# Antibody Fv variants against a DUF2218 domain-containing protein from Marinagarivorans algicola

Target (residues unprefixed): MMNYQKINQATAYVSSEKSGFLMAKLSRHFSHKIDVQYTEKATVMTFSIGVCKIFIEKNLLRIECASPSVDELKELMDVIKSHFDRFASKEGVTVTWS

Starting Fv (heavy chain H: and light chain L:, each numbered sequentially): VH: EVQLQQSGPELVKPGASVKMSCKASGYISKKDYIHWVKQKPGQGLEWIGYIKLYTGDTKYNEKFKGKATLTSDKSSSTAYMELSSLTSEDSAVYYCARLWFTFYWGQGTLVTVSA VL: DIVMTQSPATLSVTPGDRVSLSCRASQSIDIDLHWYRQKSHESPRLLIKYISTLMSGIPSRFSGSGSGSDFTLSINSVEPEDVGVYYCQNDYYVPITFGSGTKLEIK

Predicted starting complex, target first:
């Protein structure tokens, strides 16, 4: 049994009064490049380099990334953080990975 | 680590066709796109189109429709581009690349069209 | 199609100079702006992705900035190894488009 799947995961928690808007904007932004399964409370974005899931409870976003390799995980985390942080720049909210 | 290995240089006559290959090695996702880019000597970069490696789905820059044909062989993780009815305007280096999210470029295939 | 306009076309500088390369998109492309340097007879090399994220192994003298449709690549102290052609690239929609390039030369 291999444990590299646990090593190839990352999670962030973000508080935002615009959580629904940010999740929707992020999802729409990628929708022409990837498969996006979107609902009001969750999105699953399937990238070539891994999967990003976002879950909303009230004003809290839980952002989860998982990838087949460490290098791909790092790239996916960079993609998500760079887009999220820019979309949320007026609010001053950023992604910090746990 | 993913690498893109392209076929070697081609010297071809006007009016002929040429088919070049781009083999992806390392981890390959079923969602991968292989993009193709043209660069004439001393000039900039032009996007030709992409192929989704596992489904064969393509999208072309309108400028290259009728000139370029993209195909793939998912069993060997190889994408192909065929250029038809070659003229001197087709003399260029042709790159394959994974541009969305990963930014890997092949080494390029030089095509020289000469009488 | 999204047109990417780069300026200047050529930049002749002395080592140690601070330089800025401009790239303008014909419409907003959010953060989907990337910078490459291409040296003679080589494939393009990604320097900066998503406006400002510096790639591993690229010297910290390189930086990117901008938003929406106006973008800048900066080198705060040019070195001789920085010679090459710099391209901006958008991948917001297809067709993917590149700027015409800025050639950086040493005087």
């Amino acid at each position: 049994m291999m444990n590299y799947q646990k090593i190839n995961q990352a999670t962030a928690y973000v508080s935002s009064e615009k959580s629904g808007f940010l999740m929707a904007k992020l999802s729409r932004h990628f929708s022409h490049k990837i498969d996006v399964q979107y609902t009001e409370k969750a999105t699953v974005m399937t990238f070539s380099i891994g999967v990003c899931k976002i879950f909303i409870e009230k004003n809290l976003l839980r952002i989860e990334c998982a990838s087949p390799s460490v290098d791909e995980l790092k790239e996916l985390m960079d993609v998500i953080k760079s887009h999220f942080d820019r979309f949320a720049s007026k609010e001053g909210v950023t992604v910090t990975w746990s | 680590e993913v690498q893109l290995q392209q076929s070697g240089p081609e010297l071809v006559k006007p009016g002929a066709s040429v088919k070049m290959s781009c083999k992806a090695s390392g981890y390959i996702s079923k969602k991968d796109y292989i993009h193709w880019v043209k660069q004439k000597p001393g000039q900039g970069l032009e996007w030709i189109g992409y192929i989704k490696l596992y489904t064969g789905d393509t999208k072309y820059n309108e400028k290259f429709k009728g000139k370029a044909t993209l195909t793939s062989d998912k069993s060997s993780s190889t994408a192909y581009m065929e250029l038809s009815s070659l003229t001197s305007e087709d003399s260029a280096v042709y790159y394959c690349a994974r541009l969305w999210f990963t930014f890997y470029w092949g080494q390029g295939t030089l095509v020289t069209v000469s009488a | 199609d999204i047109v990417m306009t780069q300026s200047p076309a050529t930049l002749s500088v002395t080592p140690g100079d601070r330089v800025s390369l401009s790239c303008r998109a014909s419409q907003s492309i959010d953060i989907d702006l990337h910078w490459y340097r291409q040296k003679s007879h080589e494939s393009p090399r990604l320097l900066i992705k998503y406006i400002s994220t510096l790639m591993s192994g690229i010297p910290s003298r390189f930086s990117g900035s901008g938003s929406g449709s106006d973008f800048t690549l900066s080198i705060n102290s040019v070195e001789p190894e920085d010679v090459g052609v710099y391209y901006c690239q958008n991948d917001y929609y297809v067709p993917i488009t590149f700027g015409s390039g800025t050639k950086l030369e040493i005087k």

Every structure and outcome here comes from computational prediction, with nothing measured in a lab.

## L:Y50I

The starting design is the first reference. Its L:Y50, in CDR-L2, rests against the helical target residues V79 and H83. If L:Y50I is introduced, binding is predicted to weaken.

The model cannot place this variant reliably, so its contacts are unknown. Isoleucine is hydrophobic but shorter and branched, and probably cannot cover both residues as a flat ring does.

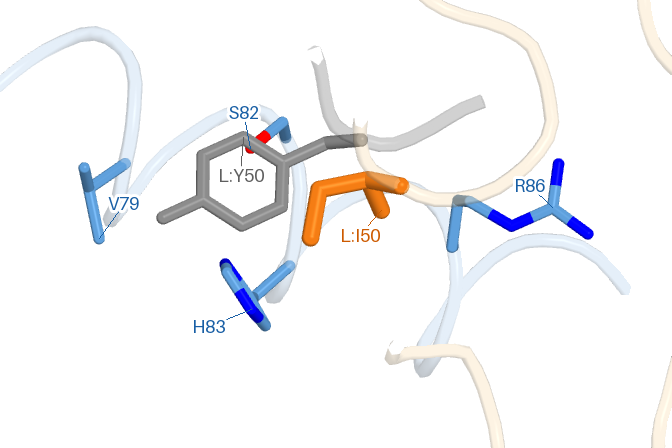
L:Y50I beside target V79, S82, H83 and R86, with the old side chain gray, the new one orange and target residues blue. Dashes in these pictures mark polar contacts in a single prediction; a bond that most other predictions lack is treated as absent in the text.

## H:Y27F/H:F103L

H:Y27 in CDR-H1 lies against target P68 and E72, while H:F103 in CDR-H3 has no lasting target contact. In the prediction, H:Y27F/H:F103L performs like the reference, which stays in place.

H:F27 keeps the same partners and H:L103 stays out of contact. The tyrosine hydroxyl appears to add little here.

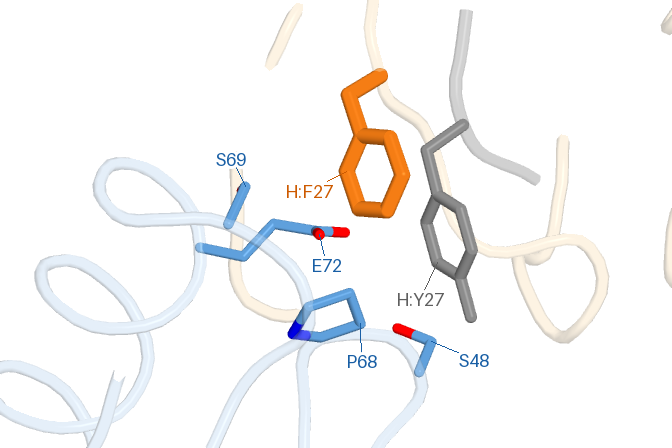
H:Y27F near target S48, P68, S69 and E72.

## H:S29V/L:D91G/L:Y92F

H:S29 in CDR-H1 touches target S48 and hydrogen-bonds to its backbone. In CDR-L3, L:D91 forms a salt bridge and a backbone hydrogen bond with target K33, and L:Y92 leans on H29 while making a backbone hydrogen bond to H32. The computed verdict on H:S29V/L:D91G/L:Y92F is destabilizing for binding.

No dependable bound structure emerges. Glycine removes the charge facing K33 and loosens the loop, a plausible cost, though the effects of these edits cannot be separated.

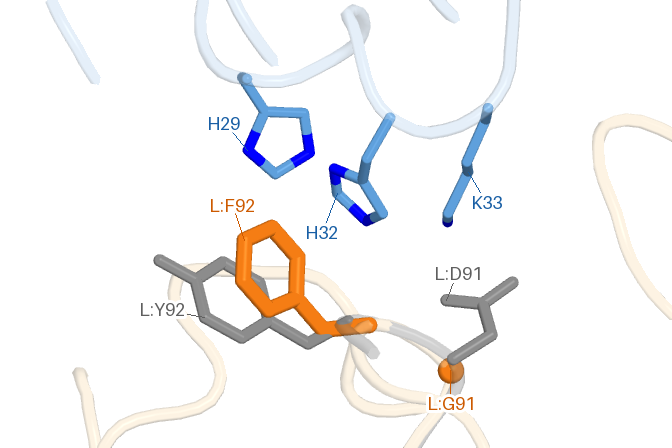
L:Y92F and L:D91G near target H29, H32 and K33.

## H:K31I/L:I31E/L:D91Q

H:K31 in CDR-H1 contacts target T46 and S48. L:I31 in CDR-L1 sits against the helix at S82, H83 and R86, and L:D91 pairs with K33. Set against the reference, H:K31I/L:I31E/L:D91Q is predicted to be a far weaker binder.

Its placement is uncertain. Glutamine cannot keep the salt bridge, and glutamate puts a charge where a hydrophobic side chain met the helix. Either could contribute, as could the heavy-chain edit.

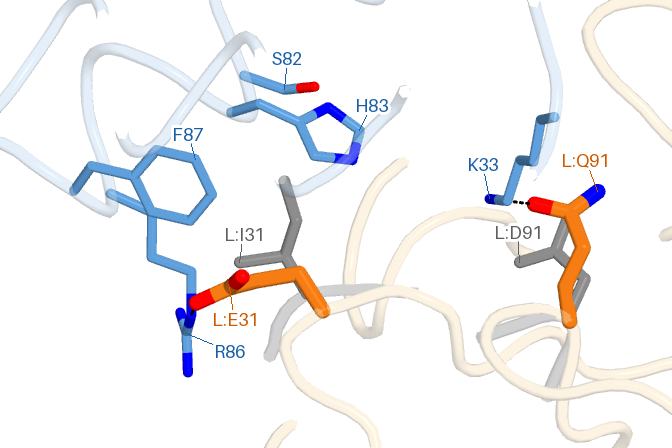
L:I31E and L:D91Q with target K33, S82, H83, R86 and F87.

## H:Y27L/H:S29D/L:Y92F

H:Y27 touches target P68 and E72, H:S29 bonds to the S48 backbone, and L:Y92 engages H29 and H32. Predictions suggest H:Y27L/H:S29D/L:Y92F leaves the binder about as potent as the reference, which is retained.

H:L27 loses steady contact, and H:D29 touches S48 without the hydrogen bond. L:F92 keeps both interactions, as neither needs the hydroxyl. The lost heavy-chain contacts seem dispensable, and the earlier setback involving L:Y92F more likely came from its companion edits.

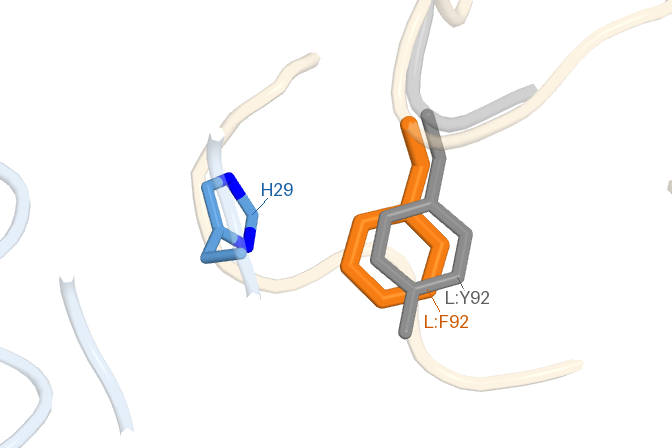
L:Y92F next to target H29.

## H:F101L

H:F101 in CDR-H3 nestles among target F30, K33, I34, F47 and V79, a mostly hydrophobic pocket where helix, loop and strand meet. Binding-wise, H:F101L is predicted to be impaired.

The model settles on no clear binding mode. Since this edit stands alone, hydrophobicity by itself looks insufficient: the pocket probably needs the size and flat shape of the ring.

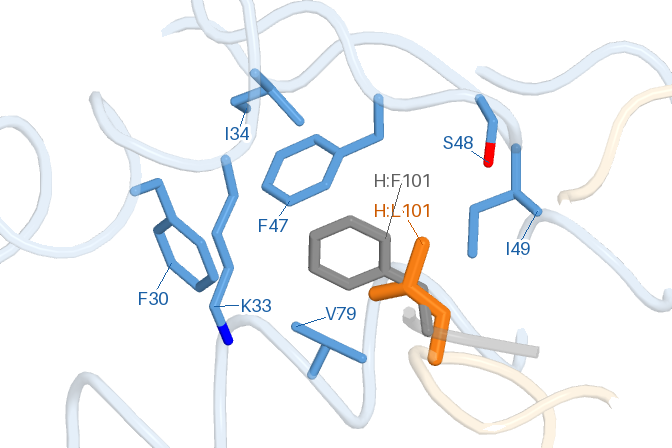
H:F101L among target F30, K33, I34, F47, S48, I49 and V79.

## H:K31Y/H:W100F/L:D32E

H:K31 touches target T46 and S48, and H:W100 in CDR-H3 lies along K33. L:D32 in CDR-L1 hydrogen-bonds to H29 and H83 and forms a salt bridge with K33. If H:K31Y/H:W100F/L:D32E is introduced, binding is predicted to improve greatly. This variant becomes the reference.

H:Y31 rests on T46 and H:F100 still meets K33. L:E32 keeps the polar interactions and now also presses against both histidines. Salt bridges appear elsewhere, from H:K52 to target D35 and from L:D30 to R86. The longer glutamate may fit the histidines more snugly, but credit belongs to the edits as a set.

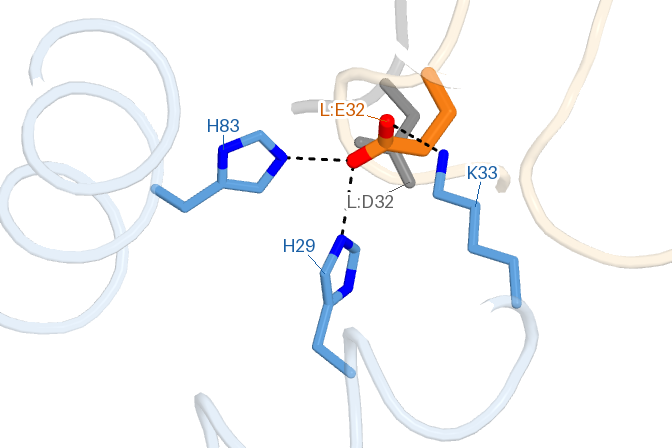
L:D32E with target H29, K33 and H83.

## H:S29T/H:F101L/L:Y93F

H:S29 bonds to the backbone of target S48, and L:Y93 in CDR-L3 lies against H32. H:F101 fills its pocket, which in this reference includes I49. As modelled, H:S29T/H:F101L/L:Y93F underperforms the reference by a wide margin.

H:T29 and L:F93 preserve their contacts, and H:Y33 gains one with target I34. H:L101 reaches F47, I49 and V79 but loses F30, K33 and I34. A partly filled pocket is the likeliest cause, consistent with H:F101L alone.

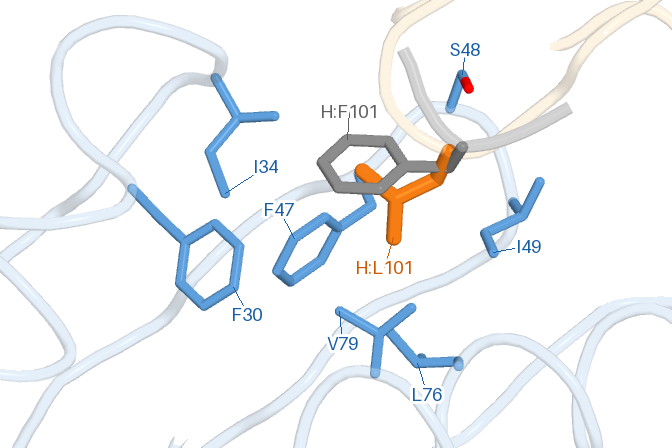
H:F101L with target F30, I34, F47, S48, I49, L76 and V79.

## L:D91R/L:Y93N

L:D91 pairs with target K33, and L:Y93 touches the neighboring loop residue H32. The predicted verdict on L:D91R/L:Y93N is strongly destabilizing for binding.

The complex is too uncertain to read contacts from. Arginine would replace an attraction to K33 with repulsion, which seems the more probable cause, although L:Y93N is not tested separately.

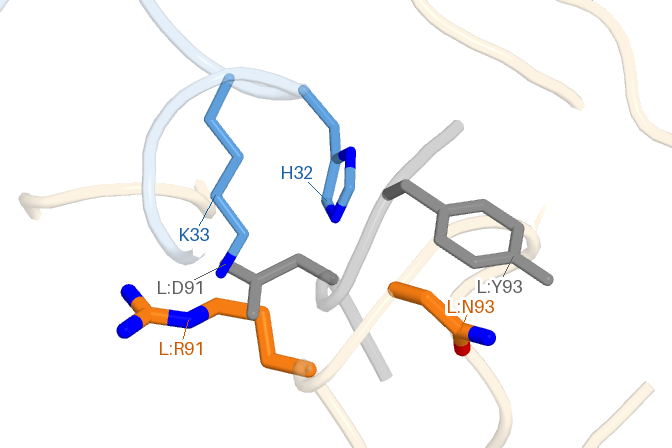
L:D91R and L:Y93N beside target H32 and K33.

## L:I51V/L:Y93K

L:I51 in CDR-L2 makes no consistent target contact, while L:Y93 rests on target H32. Set against the reference, L:I51V/L:Y93K is predicted to be a stronger binder, and both edits are carried forward.

L:V51 remains out of contact and L:K93 only grazes H32. The contacts do not explain the gain, but they suggest a ring at L:93 is unnecessary.

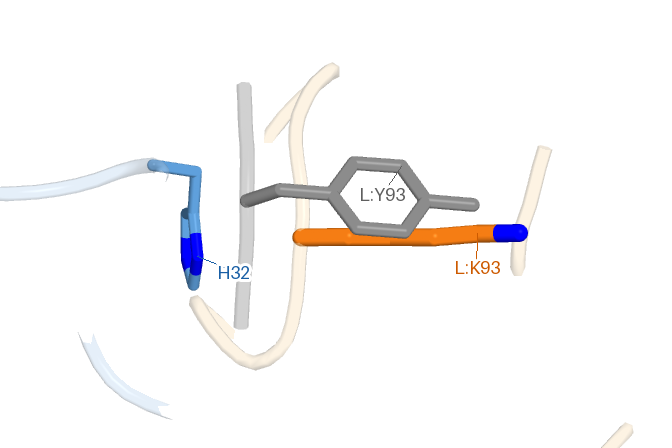
L:Y93K beside target H32.

## H:Y31K/H:F100Y/L:D91H

In the current reference, H:Y31 touches target T46 and S48, and H:F100 lies along K33 with a backbone hydrogen bond to S48. L:D91 holds its salt bridge to K33. According to the model, H:Y31K/H:F100Y/L:D91H may render the binder far less potent.

No trustworthy arrangement is found. Lysine at H:31 was compatible with a defined interface in the starting design, so suspicion falls more on the lost L:D91 charge or the added hydroxyl at H:100.

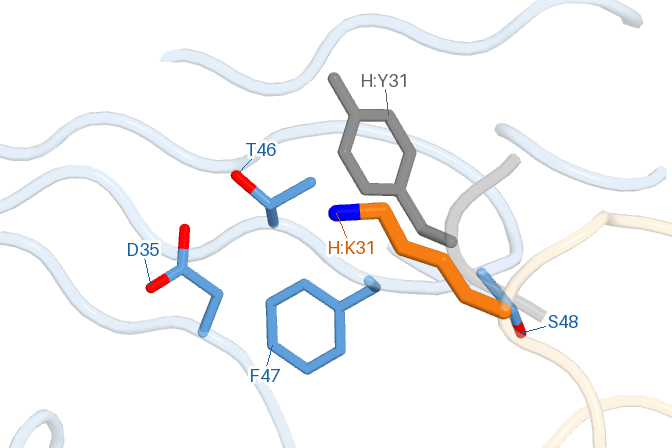
H:Y31K near target D35, T46, F47 and S48.

## H:F101K/L:I31L

H:F101 occupies the hydrophobic pocket, and L:I31 contacts target H83 and R86. Binding-wise, H:F101K/L:I31L is predicted to be severely impaired.

The model cannot position the Fv with any certainty. Burying a positive charge among nonpolar residues, next to target K33, is probably costly. L:I31L is the milder change, but its own effect is unknown.

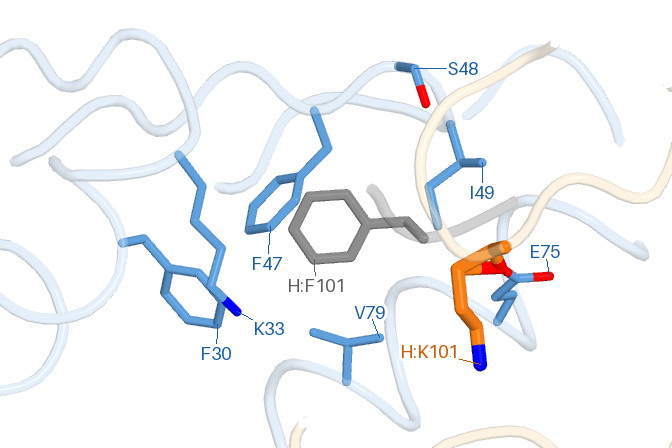
H:F101K among target F30, K33, F47, S48, I49, E75 and V79.

## L:Y50K/L:D91R/L:K93S

L:Y50 covers target V79 and H83, L:D91 pairs with K33, and L:K93 just brushes H32. If L:Y50K/L:D91R/L:K93S is introduced, binding is predicted to weaken sharply.

The bound structure is unresolved. This variant both removes the ring from the helix and reverses the charge facing K33. Each echoes an earlier loss, and either could account for this one.

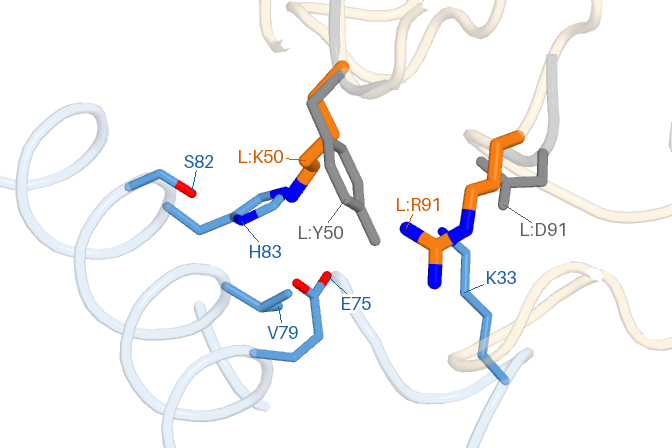
L:Y50K and L:D91R, with the variant overlaid on the earlier design's pose, near target K33, E75, V79, S82 and H83.

## H:Y33Q/L:I31E/L:E32T

H:Y33 in CDR-H1 lightly touches target K33 and I34, and L:I31 sits against H83 and R86. L:E32 links H29, H83 and K33 through hydrogen bonds and a salt bridge. In the prediction, H:Y33Q/L:I31E/L:E32T falls far short of the reference.

H:Q33 gains a hydrogen bond to the K33 backbone, but L:E31 only skims R86, with no salt bridge. L:T32 keeps just faint contact with its former partners, and H:F100 loses its bond to S48. Threonine is probably too short, and lacks the charge, to sustain the polar network, though L:I31E may share the cost.

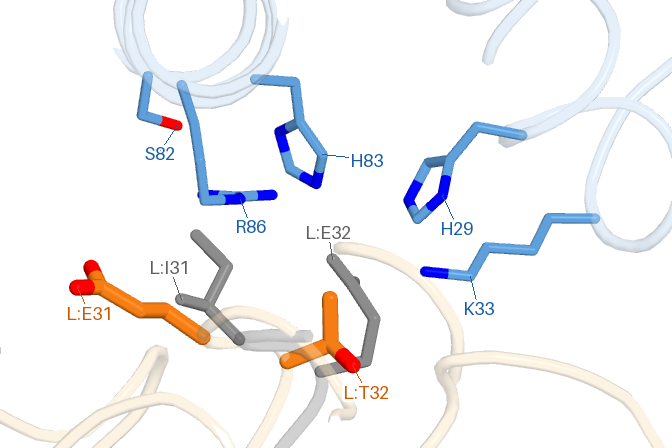
L:E32T and L:I31E with target H29, K33, S82, H83 and R86.

## H:Y50N

H:Y50 in CDR-H2 has no persistent contact with the target. The computed verdict on H:Y50N is stabilizing for binding, and the variant becomes the reference.

H:N50 makes no steady contact either. H:S29 and H:D32 gain close contact with target S48, while the backbone hydrogen bonds from H:F100 to S48 and from L:D91 to K33 disappear. The smaller residue may let nearby loops settle differently, but the contacts give no direct explanation.

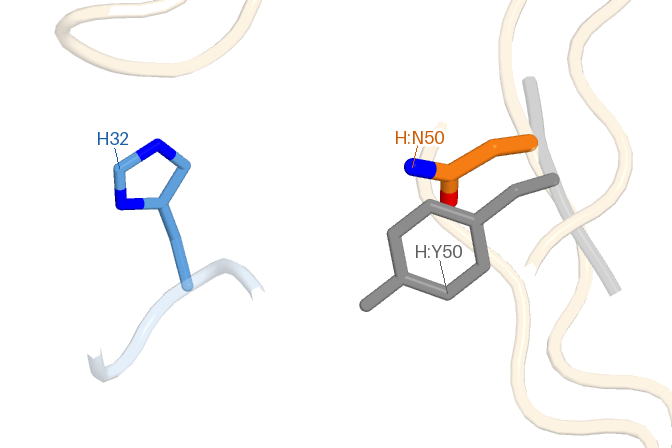
H:Y50N with target H32.

## H:F101L

In the updated reference, H:F101 still contacts target F30, K33, I34, F47, I49 and V79. Set against it, H:F101L is predicted to be a much weaker binder.

The model finds no convincing complex. The gains made elsewhere apparently do not relieve the pocket's need for the ring.

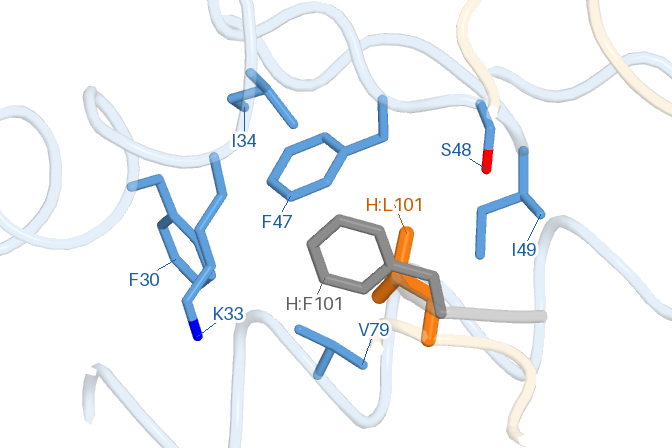
H:F101L surrounded by target F30, K33, I34, F47, S48, I49 and V79.

## The final design

The best design carries H:K31Y/H:Y50N/H:W100F/L:D32E/L:I51V/L:Y93K. It is predicted to bind far better than the starting Fv, and its interface is modelled with confidence.

Final sequence: VH: EVQLQQSGPELVKPGASVKMSCKASGYISKYDYIHWVKQKPGQGLEWIGNIKLYTGDTKYNEKFKGKATLTSDKSSSTAYMELSSLTSEDSAVYYCARLFFTFYWGQGTLVTVSA VL: DIVMTQSPATLSVTPGDRVSLSCRASQSIDIELHWYRQKSHESPRLLIKYVSTLMSGIPSRFSGSGSGSDFTLSINSVEPEDVGVYYCQNDYKVPITFGSGTKLEIK

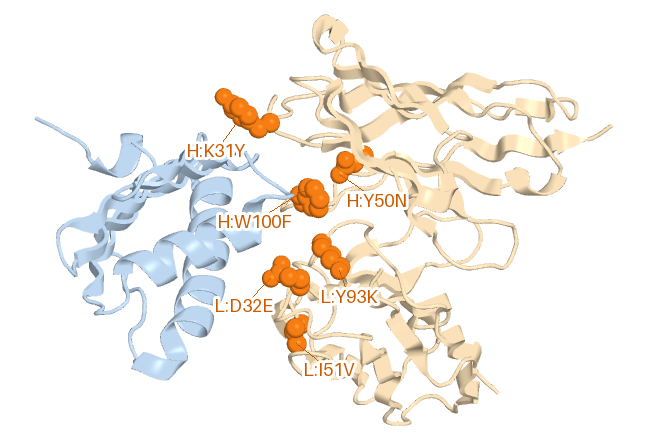
The whole final complex, with the target pale blue, the binder pale orange and side chains that differ from the start as orange spheres.

## What the predictions favor against this target

The predictions favor aromatic rings at two sites. Phenylalanine at H:101 fills the pocket formed by target F30, K33, I34, F47, I49 and V79, and tyrosine at L:50 covers V79 and H83. Single edits to aliphatic residues weaken predicted binding at both, and variants with lysine at either fare very poorly.

Around target K33, they favor acidic side chains: aspartate at L:91, and glutamate at L:32, which also hydrogen-bonds to H29 and H83. Every variant that removes either charge loses ground, though always alongside other edits. Avoid neutral or positive residues there. Isoleucine is likewise the safer choice at L:31, against H83 and R86, on similarly combined evidence.

The final model also has salt bridges from H:K52 to target D35, L:D30 to R86 and L:K49 to E75, none tested by an edit. H:F100 against H32 and K33, and H:Y31 against T46, are supported as part of the set that includes L:E32.

H:27, H:29 and L:93 appear more permissive, and L:92 accepts phenylalanine as well as tyrosine. Positions without direct contact also deserve attention, as the predicted gain from H:Y50N shows, provided the aromatic and acidic core stays intact.